# Shaping an antibody against the copper chaperone CopZ

Our target was CopZ from Ornithinibacillus, a small protein that ferries copper inside the cell. The site took in an exposed loop, the helix that follows it and parts of the neighbouring strands.

The target sequence, possibly one domain of the protein: MEQTISLEIKGMHCPNCPAKIERSLTKLDGVSKVEVYYEEENGFVTFDPSKVDVVHIINRISKLGFDATTKVTNQA

The starting antibody Fv: VH: EVQLLESGPGLVKPSQTLSLTCTVSGGSISDSRYNWSWIRQHPGKGLEWIGYISYRGSTNYNPSLKSRVAMSVDTSKNQFSLTLSSVTAADTAVYYCARALADSHNFLIWGQGTLVTVSS VL: DIQMTQSPSSLSASVGDRVTIACRASQSINIALNWYQQKPGKAPKLLIYAAQFLYSGVPSRFSGSGSGTDFTLTISSVRPEDFATYFCQQGYSDVLTFGQGTKVDIK

This is the structural model for those sequences.
């Protein structure tokens, strides 16, 4: 069963940074969709939590040199 | 569907070695996404992680048990195993095998557990 | 080792009550915190991973919050099937540790 999470992503200092993140995350087994937005400094990842965890996704983004944090879902 | 089942003697005498095997079905122990753990629960108490092993045989053990613990993986039988040497009554517990994602260590899949009693 | 301390150790609740369980880590574990439910004679069941994310099939009355050292599991309106023991567990370090558990009993 897939889930979609929302991430804040800091440290994207170029228009090509979203594509770099999307390519890296799409390679993870269990990730089916990745959307990263430069101007909004955010991203959305759809994944199977039995194959990959949010912690792994955040760590992969960190290895690329960006800083990802989970959004608090109760803000609205 | 992935299932884990513990097997081994339910009664072990003090000073002997406790040996348990976990059989994995519905999935492969060679799946690099996961680590394979032993976790125990003393009667009426909480959970204690014993150690994990990767599909390549790399191990990490609870420091409090490290001197007495060994784990191994047998990919041809789709099994991983635990030995705990020099047991005492303090080692009486329900022993679980469990699978966790290697990066986040979240235990989604557990065996049913097996009671091991250490008694003369 | 990262020590995980749960509070309270036990509590009594009536059906419909809001239940809150705290878990504190001895050092920062970022969001690498998991919550489990265990019923007598059964293996633990994963409820929440990465501090706040419900695992598939877990009822929405369960929620998790926190980061760093202080974490909370909340049951917004306790149901009869929720009377169980709850454990937190950090997955931050390679030496895994569990909280001591919180038993939730019917009042």

All structures and outcomes here were computed, so better and worse refer to predictions and never to measured affinities. Antibody residues carry HC for the heavy chain or LC for the light chain, numbered sequentially along each, and all other residues belong to the target.

## Trial 1: LC Y49L

We began in the framework, where LC Tyr49 hydrogen-bonded to target Gln3 and rested against Pro49 and Asp53. With leucine there, the design ranked far worse than the start. No reliable binding arrangement emerged, perhaps because leucine offered neither the ring nor the hydroxyl.

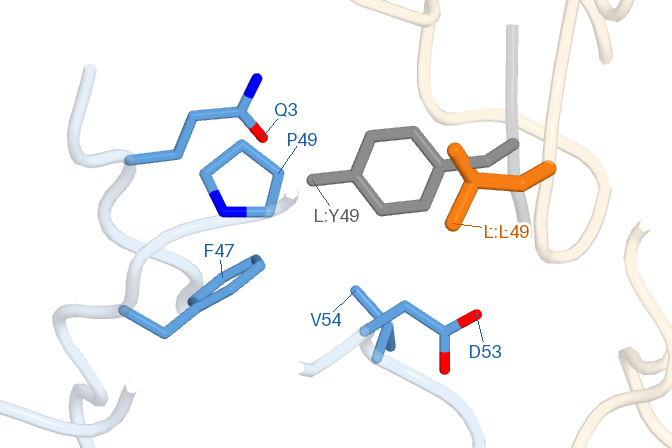
LC Y49L, with the old side chain in gray, the new in orange, and target Gln3, Phe47, Pro49, Asp53 and Val54 in blue. Only one of the repeated predictions is pictured each time, with dashes for its possible hydrogen bonds; the text goes by what most predictions agree on, which may be fewer bonds.

## Trial 2: HC D103H

In CDR-H3, histidine replaced HC Asp103, which touched and hydrogen-bonded to target His56. Predicted binding was stronger, and the change was kept. Histidine preserved those contacts, reached Asp53 and Val55, and bonded to Asp53 through its own backbone, although HC Asn106 lost its bond there. Wider contact and less negative charge near Asp53 may both have helped.

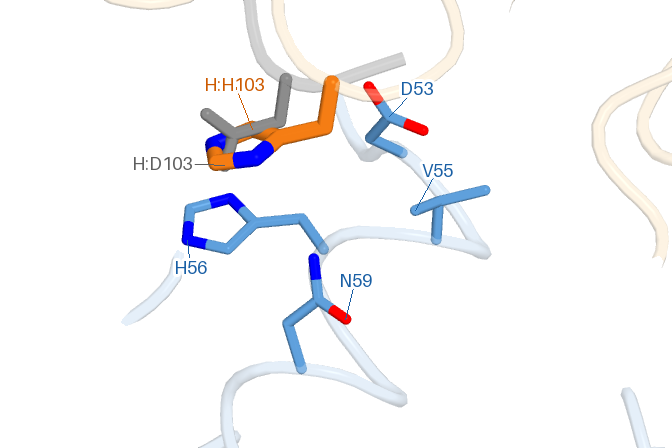
HC D103H beside target Asp53, Val55, His56 and Asn59.

## Trial 3: HC R33Y

HC Arg33, in CDR-H1, formed a salt bridge with target Asp29 while lying against the similarly charged Lys51. Tyrosine came out far behind the best design so far in the prediction. The antibody could not be placed with confidence, so a poor fit of the bulky ring is only a guess.

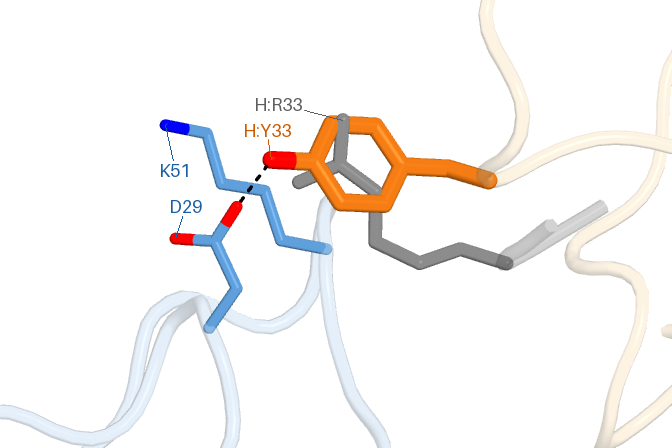
HC R33Y near target Asp29 and Lys51.

## Trial 4: HC H103M

Next, methionine replaced the new HC His103, which contacted target Asp53, Val55 and His56. This ranked worse, so histidine stayed. Methionine still touched His56 and kept the backbone bond to Asp53, but lost the His56 hydrogen bond and the other packing, suggesting that a polar ring suited this spot better.

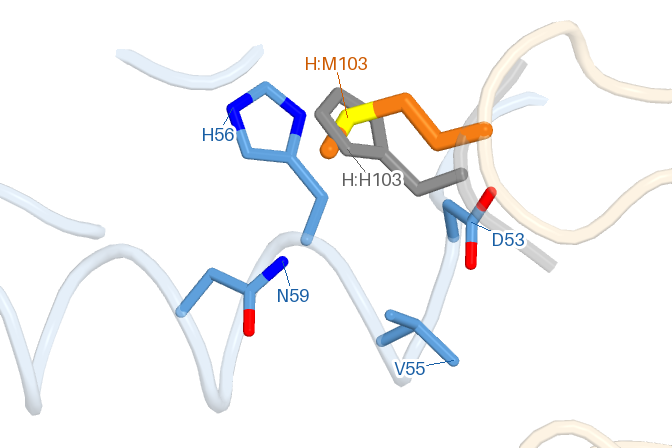
HC H103M with target Asp53, Val55, His56 and Asn59.

## Trial 5: LC Y55W

Over in CDR-L2, LC Tyr55, then resting on target Pro49, became tryptophan. The predicted effect was positive, and the change carried forward. Tryptophan covered both Pro49 and Ser50, so its larger ring probably buried more of the loop.

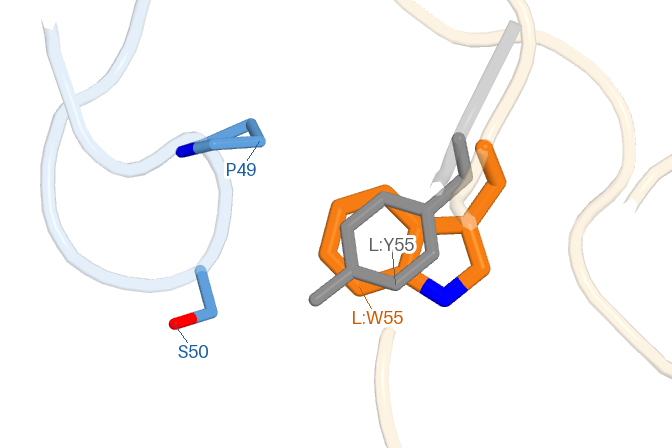
LC Y55W beside target Pro49 and Ser50.

## Trial 6: HC Y34D

HC Tyr34 in CDR-H1 hydrogen-bonded to the backbone of target Ser50. With aspartate, predicted binding was weaker. The shorter side chain made no lasting contact, presumably for lack of reach, and neighbouring HC Arg33 lost its hold on Asp29 and Lys51.

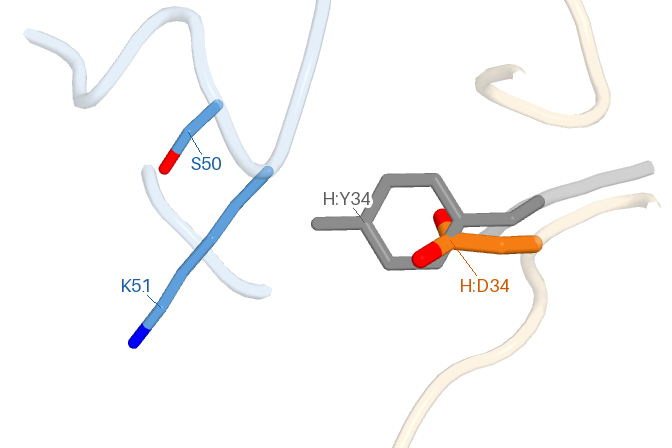
HC Y34D near target Ser50 and Lys51.

## Trial 7: LC L54R

Arginine then replaced LC Leu54, a CDR-L2 residue that only grazed target Gln3. The ranking was essentially unchanged, and leucine stayed. Arginine made the same glancing contact, suggesting that this side chain mattered little.

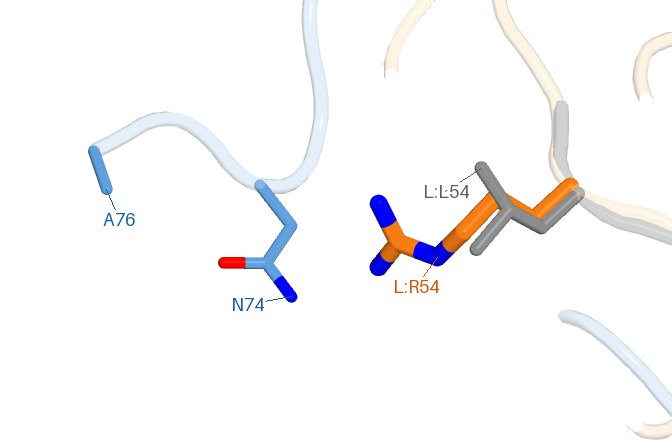
LC L54R with target Asn74 and Ala76.

## Trial 8: HC R33V

We returned to HC Arg33, still paired with target Asp29 and close to Lys51, this time with valine. It came out ahead in the prediction and became the best design so far.

Valine nestled against both residues. Elsewhere, HC Asn106 regained its bond to Asp53 and LC Ile31 met Val55, while HC His103 and HC Ser104 lost hydrogen bonds and HC Asp31 approached the similarly charged Asp29. A compact, neutral side chain plausibly relieved repulsion from Lys51 without tyrosine's bulk. The salt bridge itself was dispensable.

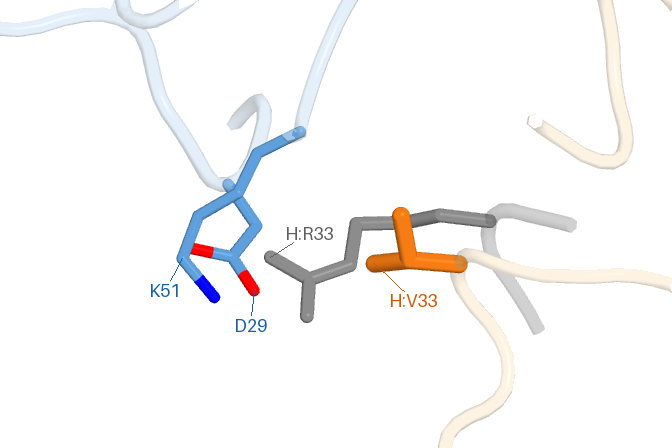
HC R33V beside target Asp29 and Lys51.

## Trial 9: HC S104H

HC Ser104 in CDR-H3 sat against target Asp53. Histidine in its place ranked far worse. Yet it touched Asp53, Val55 and His56 and bonded to the His56 backbone, so the contacts did not explain the result. Space may simply have been tight.

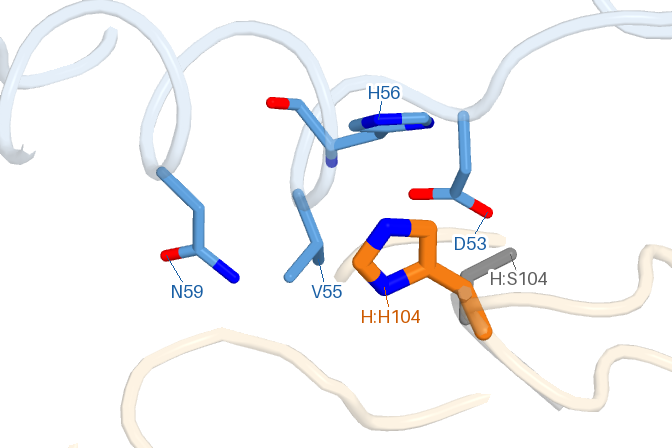
HC S104H with target Asp53, Val55, His56 and Asn59.

## Trial 10: LC A50F

In CDR-L2, LC Ala50, which touched target Val54, became phenylalanine. The predicted effect was strongly negative. The ring reached Val55 as well, but HC Val33 lost Asp29 and HC Leu101 lost Lys51, even as CDR-H3 gained bonds to Asp53. The added bulk may have shifted how the antibody sat.

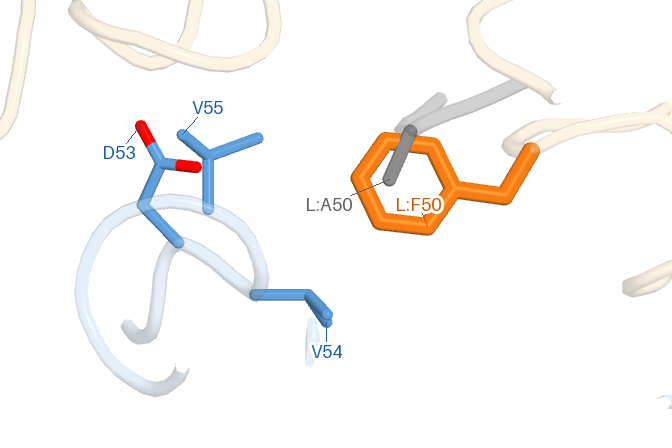
LC A50F near target Asp53, Val54 and Val55.

## Trial 11: LC F53D

Further along that loop, LC Phe53 lay across target Ile5, Val54 and Thr70. With aspartate, predicted binding was far weaker, and no dependable model of the complex emerged. This largely nonpolar patch probably needed a hydrophobic cover, which a small charged group could not supply.

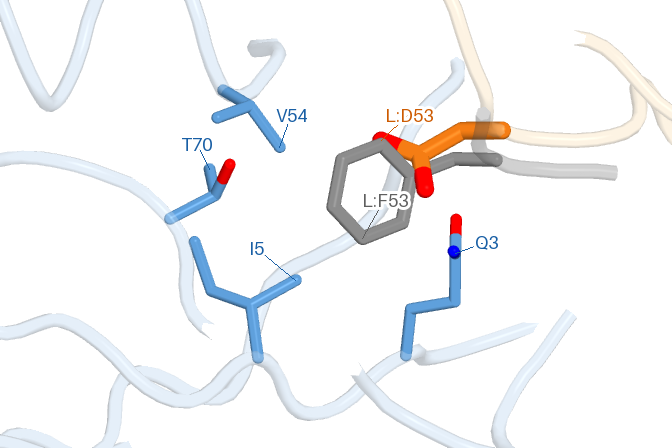
LC F53D with target Gln3, Ile5, Val54 and Thr70.

## Trial 12: HC L101I

HC Leu101 in CDR-H3 leaned on target Lys51, Val52 and Asp53. Its isomer, isoleucine, came out behind in the prediction. Contact moved to Ser50, Lys51 and Val52, and HC Val33 lost Asp29. Branching nearer the backbone apparently fitted the target's loop less well.

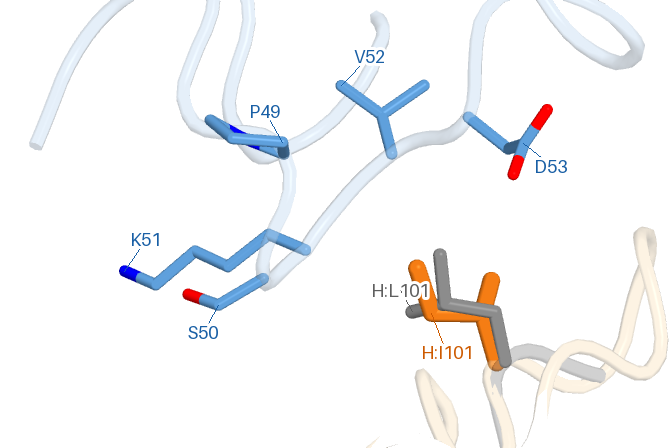
HC L101I along target Pro49 through Asp53.

## Trial 13: HC Y34H

Back at HC Tyr34, with its bond to the backbone of target Ser50, the substitute was histidine. It ranked about the same, and tyrosine was retained. Histidine made the same bond, which may explain why it was tolerated where aspartate, normally unable to donate one, was not.

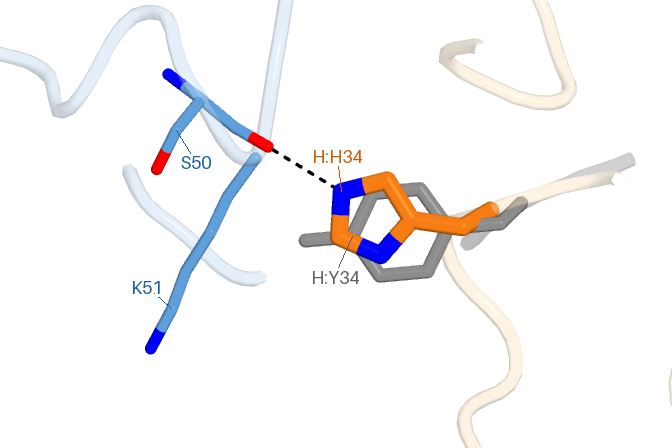
HC Y34H beside target Ser50 and Lys51.

## Trial 14: HC L108A

HC Leu108 in CDR-H3, which touched target Ser50, was trimmed to alanine. The predicted effect was negative. Alanine had no consistent contact, and HC Val33 slipped off Asp29, suggesting that leucine's reach helped seat the heavy chain.

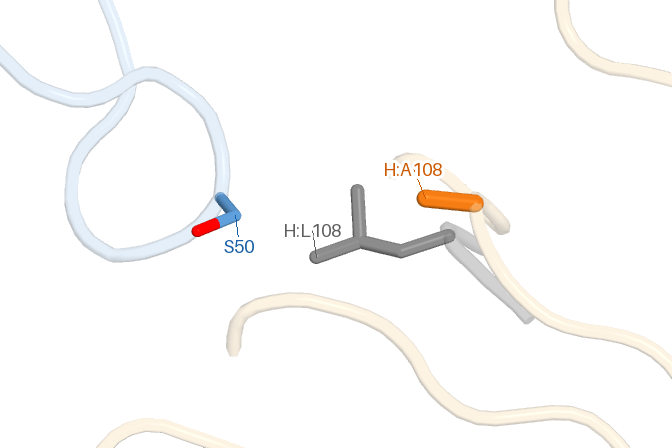
HC L108A near target Ser50.

## Trial 15: LC S56I

LC Ser56 in CDR-L2 just brushed target Met1. Isoleucine left predicted binding about level and was not adopted. It did settle against Met1 and Pro49, but contacts at this likely flexible edge seemed to add little.

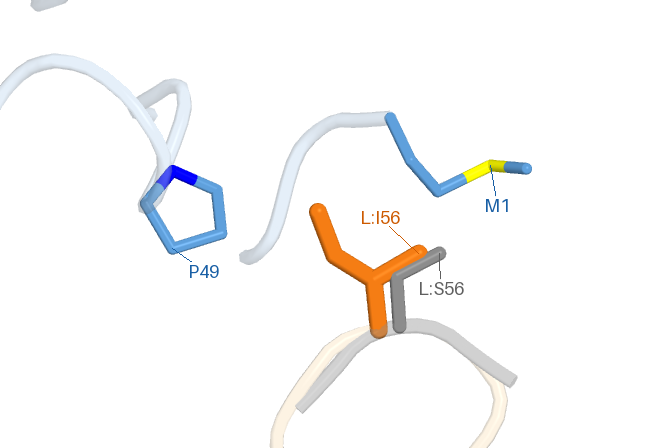
LC S56I with target Met1 and Pro49.

## Trial 16: LC A50D

Aspartate now replaced LC Ala50, still resting on target Val54. The design ranked better and became the best design so far.

Aspartate fitted against Asp53, Val54 and Val55 and hydrogen-bonded to the backbones of both valines. These begin a helix, where free backbone NH groups typically welcome a carboxylate. That pairing probably outweighed both the nearby negative charge of Asp53 and the loss of its bond to HC Asn106.

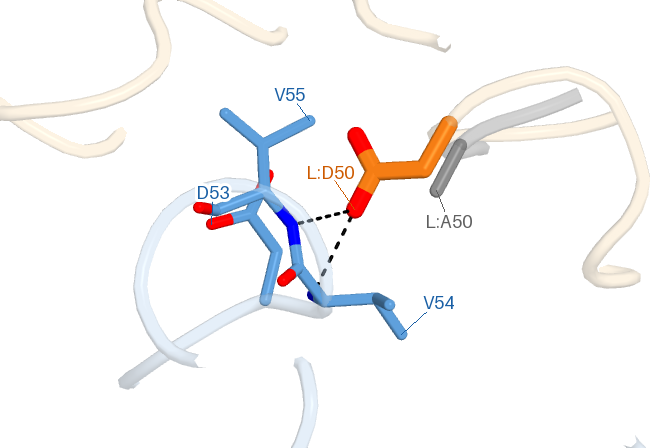
LC A50D beside target Asp53, Val54 and Val55.

## Trial 17: LC D50I

That same LC Asp50, bonded to the backbone of target Val54 and Val55, became isoleucine. Predicted binding was much weaker, so aspartate stayed. Isoleucine touched only Val54, both bonds vanished, and LC Ile31 lost both valines. As with phenylalanine, nonpolar bulk seemed ill suited to the start of this helix.

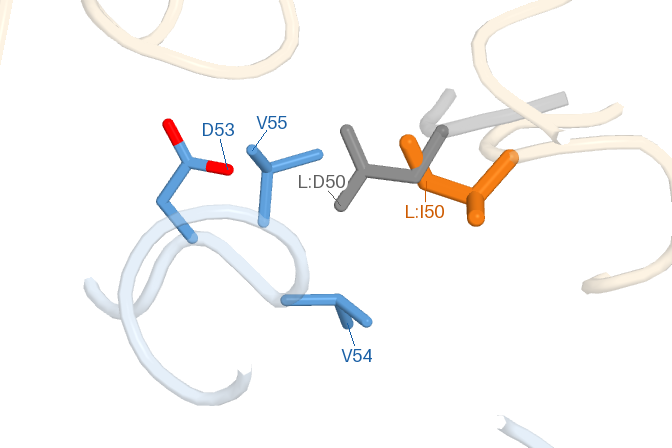
LC D50I with target Asp53, Val54 and Val55.

## The design with HC R33V, HC D103H, LC A50D and LC Y55W

The overall best design came from trial 16. With these four changes together, it ranked far better than the start, and its interface was predicted with confidence.

Its sequence: VH: EVQLLESGPGLVKPSQTLSLTCTVSGGSISDSVYNWSWIRQHPGKGLEWIGYISYRGSTNYNPSLKSRVAMSVDTSKNQFSLTLSSVTAADTAVYYCARALAHSHNFLIWGQGTLVTVSS VL: DIQMTQSPSSLSASVGDRVTIACRASQSINIALNWYQQKPGKAPKLLIYDAQFLWSGVPSRFSGSGSGTDFTLTISSVRPEDFATYFCQQGYSDVLTFGQGTKVDIK

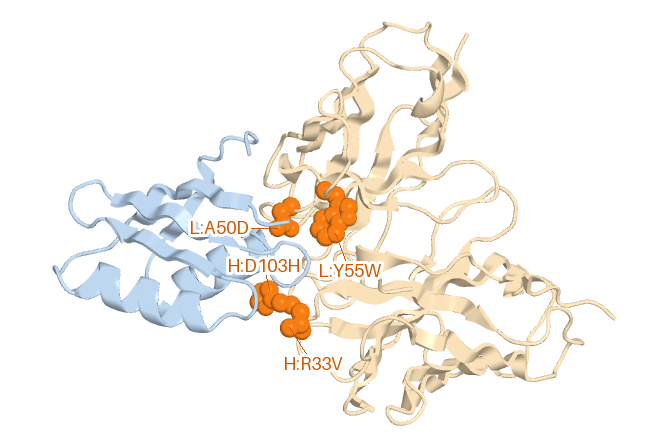
The final complex, with the target in pale blue, the antibody in pale orange and the changed side chains as orange spheres.

## What this target wants from a binder

So what did the predictions favor? On the light chain, they favored aromatic rings: LC Tyr49 against target Gln3 and Pro49, LC Phe53 over Ile5, Val54 and Thr70, and LC Trp55 on Pro49 and Ser50. Beside them, LC Asp50 supplied a short hydrogen-bond acceptor for the start of the helix.

On the heavy chain, they favored compact, neutral HC Val33 by target Asp29 and Lys51, and tyrosine or histidine at HC position 34 to reach the Ser50 backbone. They also preferred HC Leu101 and HC Leu108 along the loop, the polar ring of HC His103 by His56 and Asn59, and small HC Ser104 by Asp53.

The things to avoid were removing those light-chain rings, shortening or rebranching those leucines, placing aspartate at HC position 34, and putting rings at HC positions 33 and 104 or nonpolar bulk at LC position 50. In these predictions, extra contact alone was not enough, and shape and chemistry had to suit the spot.